# Mutating a minibinder against a bacterial DUF2141 protein

The target, a bacterial DUF2141 domain-containing protein: MKDISILFMMYFIIISNAIFSQTKENENKNYGTLIILITGLENNNGEVQMGLFNSAESYKGKKPKYLGAIMKVSNQKVEWKLENIPFGDYAIKAFHDENSNNEIDTNFLGIPTEKYGFSNNDRSLFGPPSYEDAKFKFNSVEMKTEIILK

The starting binder, 90 residues long: SAEVLFELLKQILEEDVEEDVEELKEEIEETKDEKEREKLEKMLVRFIARAKRNFKELDELGEKVKESGNNNVESVLKVIRKFIKDAFGF

This is the structural model for those sequences.
């Protein structure tokens, strides 16, 4: 009788440790690598400035972007590889800072003269697409997405 | 004059919208995959609706400036640049 109780307790400890290990592995499976390819560039001048946004508020500038990068252009492309990104919903904004002035250049009326783009390649002359339109779901170990600047 | 600046802005934006609409229509015609074509068609509808709202807002802003009697070119340009910046989100 007492020996059966001890065996049952030991079995329960073993099962708990196995469940604990499986939980840790599942947490790692909720992360992946997001690869963002920027194309549509006409030259290799300057940098591409990119923002990754994980909420409507951050996309609208009411909260900080989740991650950002400024990357040199090579072969008229930029590739931003982001490891250990939690699964979830995201949106991307990017522009080509062709003269490295850290701003999107405009004409005298304020209309952008540098190329820009958004996730899902939504088109917008009169401002960015909404977060809901630019939003994509990231839920795989590796995801590649392309943003064509215009 | 303020009216001239608003007409110039409107002409530039109308041309750019027309170019984007025609480009997207061509892409829709060339797209073979039904799901991808539907995605592009929805994008075109959203783009046109957004453009219509922005042009309406631009017309309303122009009428407000006219009613205010603001004829200072630099002041009117500041108003225009703010409108464009808010519309483009930069």
């Amino acid at each position: 009788m007492k020996d059966i109780s001890i065996l049952f307790m030991m079995y329960f400890i073993i099962i708990s440790n196995a469940i604990f290990s499986q939980t840790k592995e599942n947490e790692n499976k909720n992360y992946g690598t997001l690869i963002i390819l920027i194309t549509g560039l006409e030259n290799n001048n300057g940098e591409v400035q990119m923002g990754l946004f994980n909420s409507a508020e951050s996309y609208k500038g009411k909260k900080p972007k989740y991650l950002g990068a400024i990357m040199k252009v090579s072969n008229q492309k930029v590739e931003w590889k982001l490891e250990n990104i939690p699964f979830g919903d995201y949106a991307i904004k990017a522009f080509h800072d062709e003269n490295s002035n850290n701003e999107i250049d405009t004409n005298f009326l304020g209309i952008p003269t540098e190329k820009y783009g958004f996730s899902n390649n939504d088109r917008s002359l009169f401002g960015p697409p909404s977060y809901e339109d630019a939003k994509f779901k990231f839920n795989s170990v590796e995801m590649k997405t392309e943003i064509i600047l215009k | 004059s303020a009216e001239v600046l608003f007409e110039l802005l409107k002409q530039i934006l109308e041309e750019d919208v027309e170019e984007d609409v025609e480009e997207l229509k061509e892409e829709i015609e060339e797209t073979k995959d039904e799901k991808e074509r539907e995605k592009l068609e929805k994008m075109l509808v959203r783009f046109i609706a957004r453009a219509k709202r922005n042009f309406k807002e631009l017309d309303e802003l122009g009428e407000k400036v006219k009613e205010s009697g603001n004829n200072n070119v630099e002041s009117v340009l500041k108003v225009i640049r703010k409108f464009i910046k808010d519309a483009f989100g930069f």

The binder's three helices met a site made mostly of loops. One target loop offered hydrophobic Phe108, Leu109, Ile111 and Pro112. Another ran from charged Asp122 and Arg123 through Leu125 and Phe126 to Pro129, with Asp133 nearby.

All structures and outcomes here were predicted computationally, and none was checked by experiment. Each variant was made from, and compared with, the best binder so far, called the parent.

## Leu13 to lysine, Asn54 to serine

All told, the variant with lysine in place of Leu13 and serine in place of Asn54 was predicted to bind about as well as the parent. Both old side chains lay against target Phe126. Both new ones kept that contact and added Leu125, while the lysine also reached Ile111 and hydrogen-bonded to the Leu125 backbone. Losses elsewhere, including the salt bridge from binder Glu27 to target Arg123, may have offset these additions. The parent stayed.

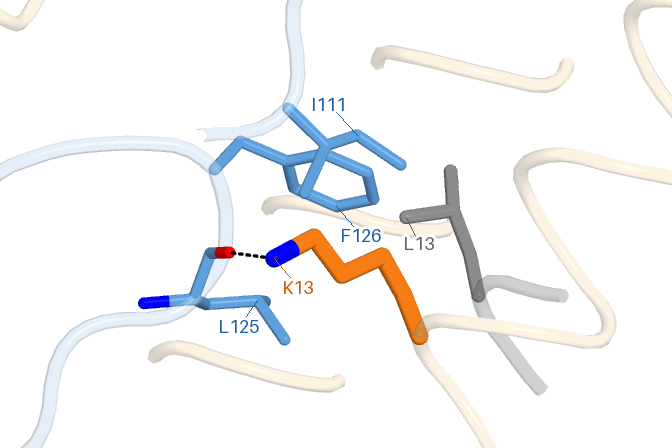
Lysine (orange) in place of Leu13 (gray), with target Ile111, Leu125 and Phe126 in blue. Throughout, dashed lines are the polar contacts of just the one model drawn; the text goes by what most predictions agree on, which may be fewer bonds.

## Ile84 to methionine

Methionine in place of Ile84 gave a tighter predicted binder, which became the parent. From the third helix, isoleucine had touched target Gly110 and Ile111. Methionine kept both and added Phe126, suggesting that its longer, flexible chain could span the two target loops.

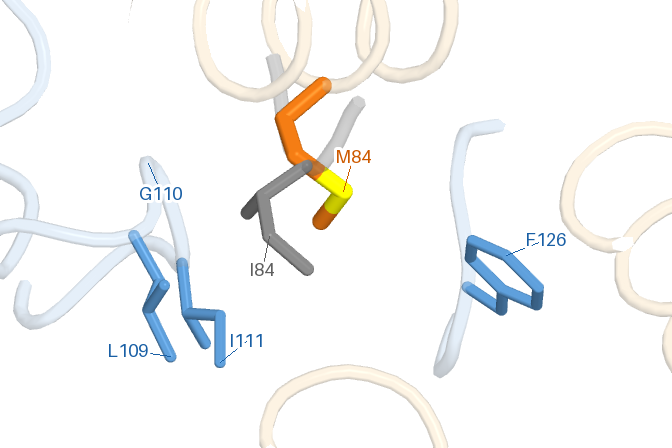
Methionine in place of Ile84, with target Gly110, Ile111 and Phe126.

## Phe47 to asparagine

Asparagine in place of Phe47 was likely an improvement, and it was carried forward. The ring, on the second helix, had rested on target Arg123 and Leu125. Asparagine still touched Leu125, but also hydrogen-bonded to Asp122 and to the backbone of Ser124 and Leu125. Loops often leave backbone groups exposed, and a small amide probably suited these better than a ring that could not pair with them.

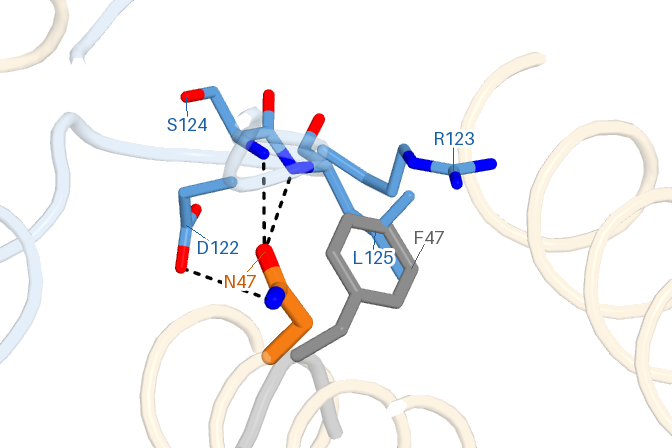
Asparagine in place of Phe47, with target Asp122, Arg123, Ser124 and Leu125.

## Leu24 to tryptophan, Phe88 to methionine

The predicted outcome for tryptophan in place of Leu24 together with methionine in place of Phe88 was a gain, and both entered the parent. On the first helix, leucine had touched target Arg123, whereas the broader tryptophan covered Leu125 as well. On the third, methionine kept the phenylalanine's contacts with target Pro112 and Phe126 but gave up Tyr116. Because the mutations came together, neither could be credited alone.

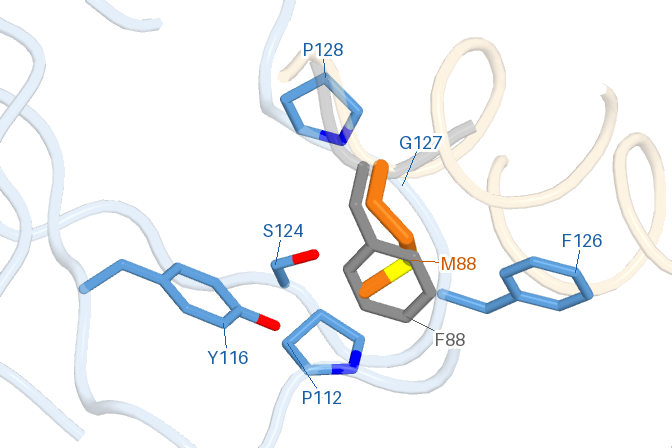
Methionine in place of Phe88, with target Pro112, Tyr116 and Phe126.

## Asn72 to aspartate

Overall, the variant with aspartate in place of Asn72 bound no differently in the prediction and was set aside. Neither side chain at this loop position had steady contact with the target, so the added charge apparently had little to act on.

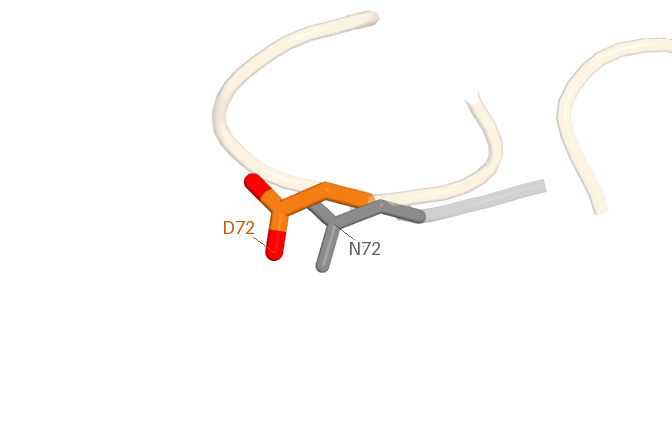
Aspartate in place of Asn72, with no target residue close enough to show.

## Ser68 to alanine

Alanine in place of Ser68 produced a far looser predicted binder and was dropped. Neither residue made lasting target contact, yet binder Leu8, Leu9 and Ile12 lost contacts with target Leu109 and Ile111. The serine hydroxyl, near the end of the second helix, may have helped keep the helices in position, but the contacts did not reveal a cause.

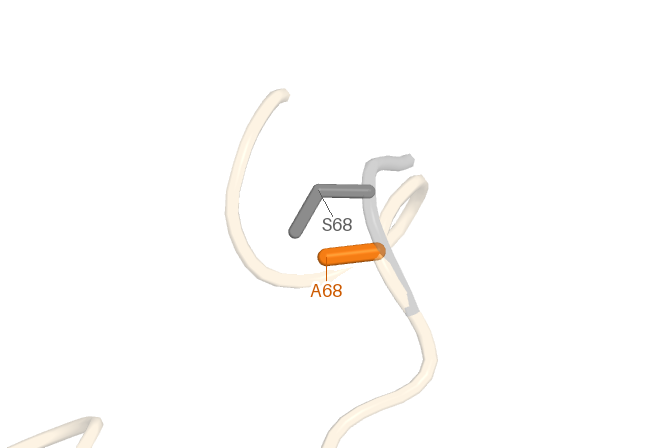
Alanine in place of Ser68, with no target residue nearby.

## Asp16 to asparagine, Glu19 to lysine, Asp86 to glutamate

Asparagine in place of Asp16, lysine in place of Glu19 and glutamate in place of Asp86 were together a likely improvement, and all were kept. None of these positions touched the target steadily, before or after, and the backbone hydrogen bond from binder Gly89 to target Lys93 disappeared. The binder became less negatively charged, but the contacts left the result unexplained.

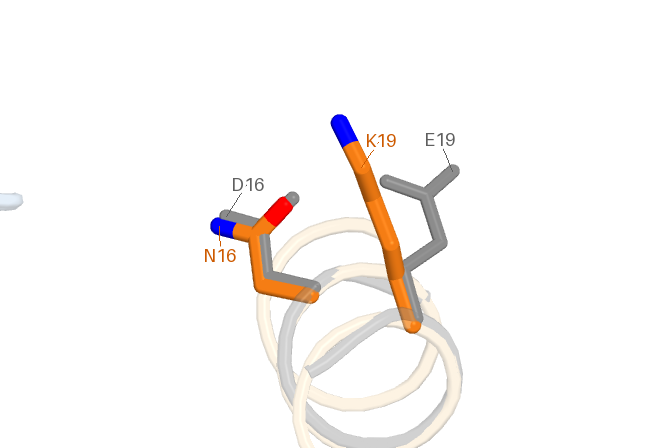
Asparagine in place of Asp16 and lysine in place of Glu19, with no target residue in range.

## Glu15 to glycine

Against the parent, the computed outcome for glycine in place of Glu15 was a wash, so glutamate remained. Glycine tends to destabilize helices, but this first-helix position made no steady target contact in either form and seemed to tolerate it.

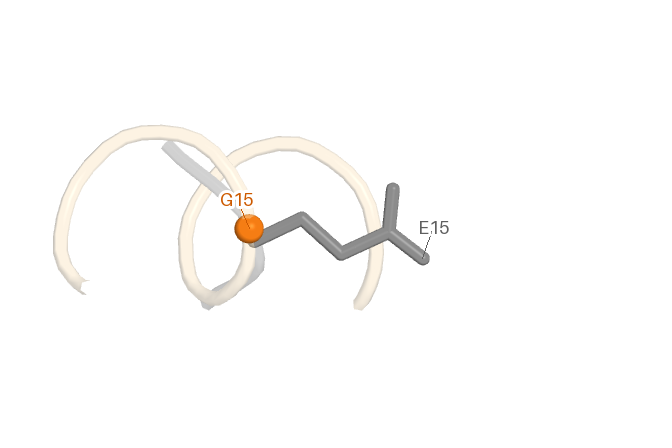
Glycine in place of Glu15, with no target residue close by.

## Arg50 to asparagine

The variant with asparagine in place of Arg50 was predicted to bind far more weakly and was discarded. From the second helix, arginine had lain along target Gly127, Pro128 and Pro129, hydrogen-bonded to that loop's backbone and formed a salt bridge with Asp133. Asparagine still made backbone hydrogen bonds, but lost the packing and the salt bridge. The position therefore seemed to need arginine's length and charge.

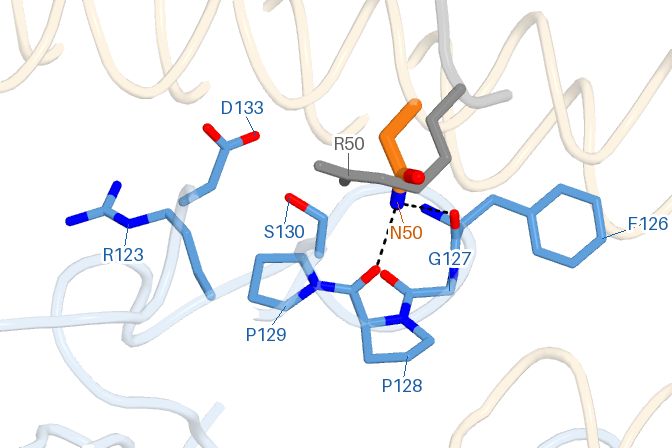
Asparagine in place of Arg50, with target Phe126, Gly127, Pro128, Pro129 and Asp133.

## Leu5 to phenylalanine, Ala51 to valine

Phenylalanine in place of Leu5, combined with valine in place of Ala51, gave a much looser binder in the model, and neither was kept. Leu5 had grazed target Leu109, while phenylalanine found no steady contact. Valine pressed on target Leu125 and Phe126, which alanine had only brushed. Binder Leu8, Leu9 and Ile12 again lost contacts with target Leu109 and Ile111, so added bulk at either position may have displaced the first helix.

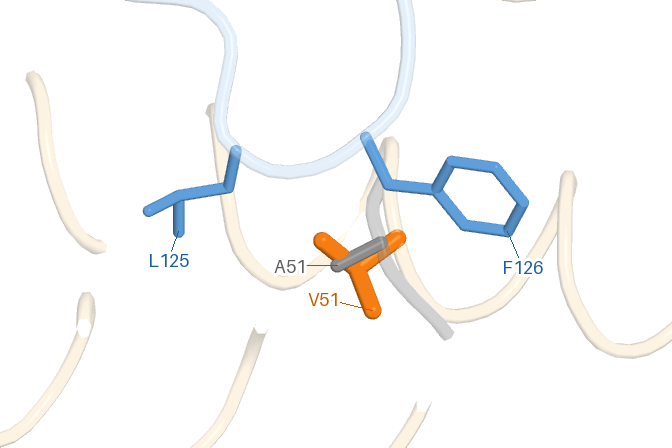
Valine in place of Ala51, with target Leu125 and Phe126.

## Arg37 to lysine, Ser75 to threonine

Lysine in place of Arg37 with threonine in place of Ser75 was likely a wash, and the parent stood. Both mutations preserved the side chain's character, on the second and third helices respectively, and neither position engaged the target steadily.

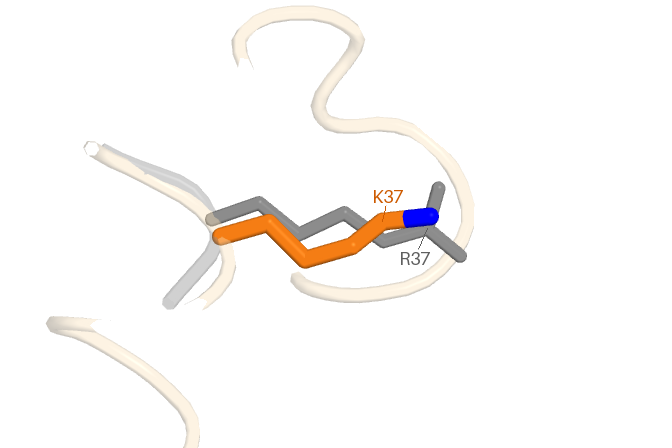
Lysine in place of Arg37, with no target residue near enough to draw.

## Ile48 to leucine

The modelled outcome for leucine in place of Ile48 was neither gain nor loss, so isoleucine stayed. On the second helix, leucine turned a glancing contact with target Leu125 into a firm one. Several binder residues already surrounded Leu125, and another perhaps added little.

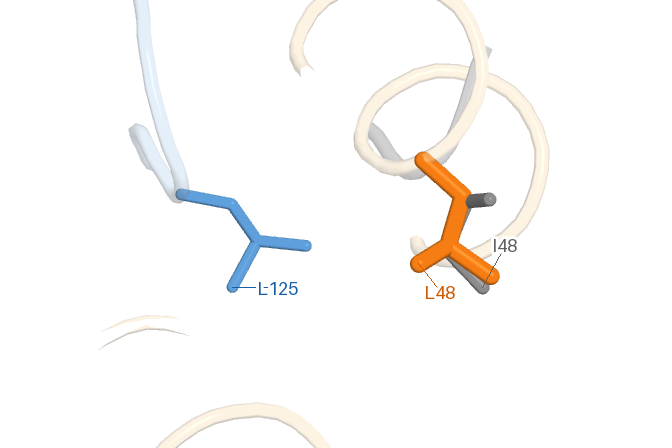
Leucine in place of Ile48, with target Leu125.

## Met88 to leucine

On balance, the variant with leucine in place of Met88 was expected to bind more weakly, and it was not adopted. Methionine had touched both target Pro112 and Phe126, but leucine held only Pro112. Its shorter, branched side chain probably could not bridge the two loops.

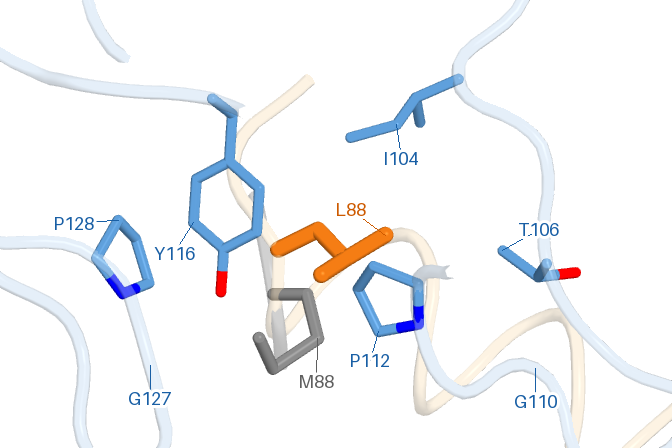
Leucine in place of Met88, with target Pro112, Tyr116, Gly127 and Pro128.

## Arg81 to isoleucine

Isoleucine in place of Arg81 yielded a far looser predicted binder and was abandoned. The arginine, on the third helix, had hydrogen-bonded to the backbone of target Phe108. Isoleucine could only rest against that residue, and binder Leu8, Leu9 and Ile12 lost contacts with target Leu109 and Ile111. Arginine may have held this target loop where the first helix could meet it.

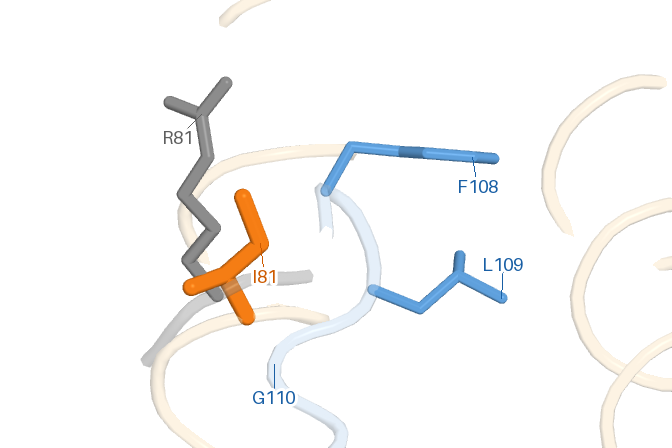
Isoleucine in place of Arg81, with target Phe108, Leu109 and Gly110.

## Leu5 to threonine, Leu77 to methionine, Arg81 to asparagine

Threonine in place of Leu5, methionine in place of Leu77 and asparagine in place of Arg81 were likely a large setback together, and the parent was retained. Threonine lost the light contact with target Leu109, while methionine lay on Phe108 as leucine had. Asparagine hydrogen-bonded to the backbone of target Asn107 and Phe108 and touched Leu109, yet the same first-helix contacts vanished. A hydrogen bond from position 81 was apparently not enough, although no single mutation could be blamed.

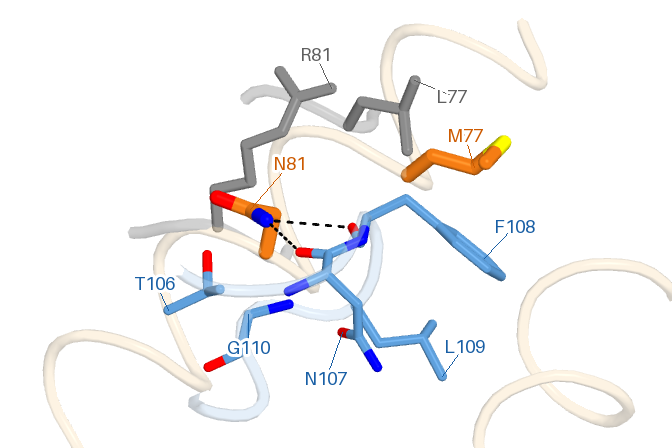
Asparagine in place of Arg81 and methionine in place of Leu77, with target Asn107, Phe108 and Leu109.

## Met88 to isoleucine

Relative to the parent, the predicted outcome for isoleucine in place of Met88 was a loss, so methionine remained. Like leucine, isoleucine kept target Pro112 and missed Phe126. Methionine and the original phenylalanine had each touched both, which suggested that reach mattered here beyond hydrophobicity.

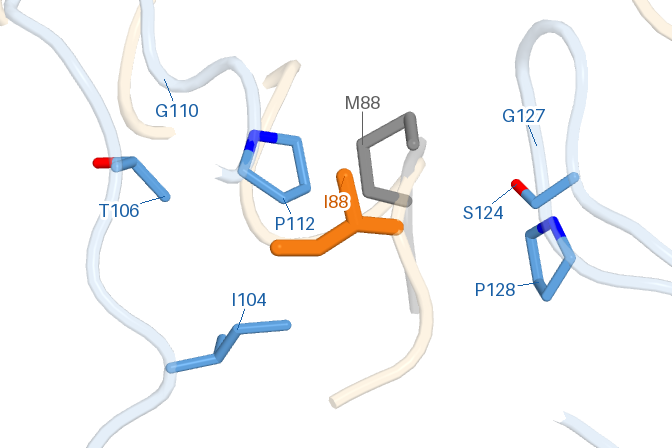
Isoleucine in place of Met88, with target Pro112, Gly127 and Pro128.

## Asn47 to glutamine

All told, the variant with glutamine in place of Asn47 bound more weakly in the model and was not kept. Glutamine hydrogen-bonded to the backbone of target Arg123 and Leu125 and packed along that stretch, but lost asparagine's bond to Asp122. Neighboring binder Arg50 also lost contacts with target Gly127 and Pro128. One extra methylene probably put the amide out of register.

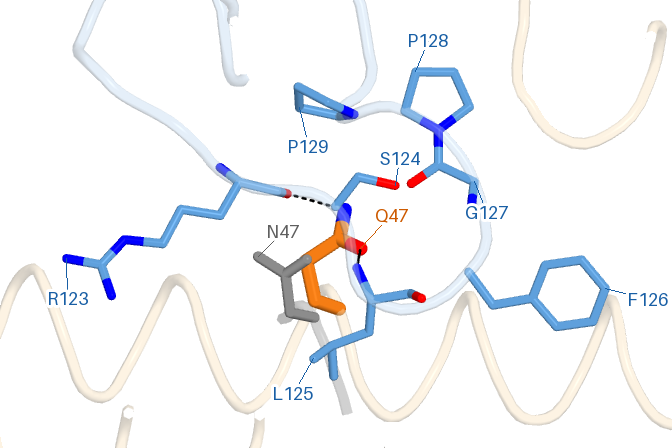
Glutamine in place of Asn47, with target Arg123, Ser124 and Leu125.

## The final design

The best binder overall: SAEVLFELLKQILEENVEKDVEEWKEEIEETKDEKEREKLEKMLVRNIARAKRNFKELDELGEKVKESGNNNVESVLKVIRKFMKEAMGF

It carried Asn16, Lys19, Trp24, Asn47, Met84, Glu86 and Met88. It was predicted to bind far better than the starting binder, and its interface was modelled with confidence.

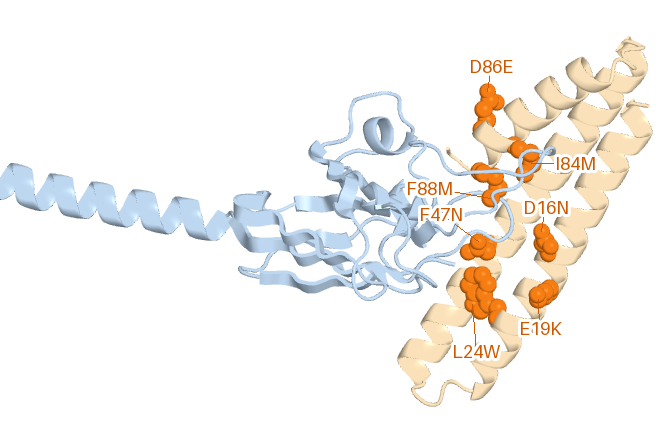
The final complex, with the target pale blue, the binder pale orange and the mutated side chains as orange spheres.

## What this target wants from a binder

The predictions favored hydrophobic cover over both target loops. Binder Leu8, Leu9 and Ile12 covered target Leu109 and Ile111, and losing contacts there accompanied most of the large setbacks. Long hydrophobic side chains at binder positions 84 and 88 linked that loop to target Phe126. Trp24, tested only alongside Met88, lay over target Arg123 and Leu125.

They also favored polar side chains of the right length: asparagine at binder position 47 for target Asp122 and the Leu125 backbone, arginine at 50 for Asp133 and the Gly127 and Pro128 backbone, and arginine at 81 for the Phe108 backbone.

The predictions argued against replacing either arginine with the shorter residues tried, against glutamine at 47, leucine or isoleucine at 88, and adding bulk at 5 and 51 together. They also disfavored alanine at 68, a reminder that a position outside the interface can still matter.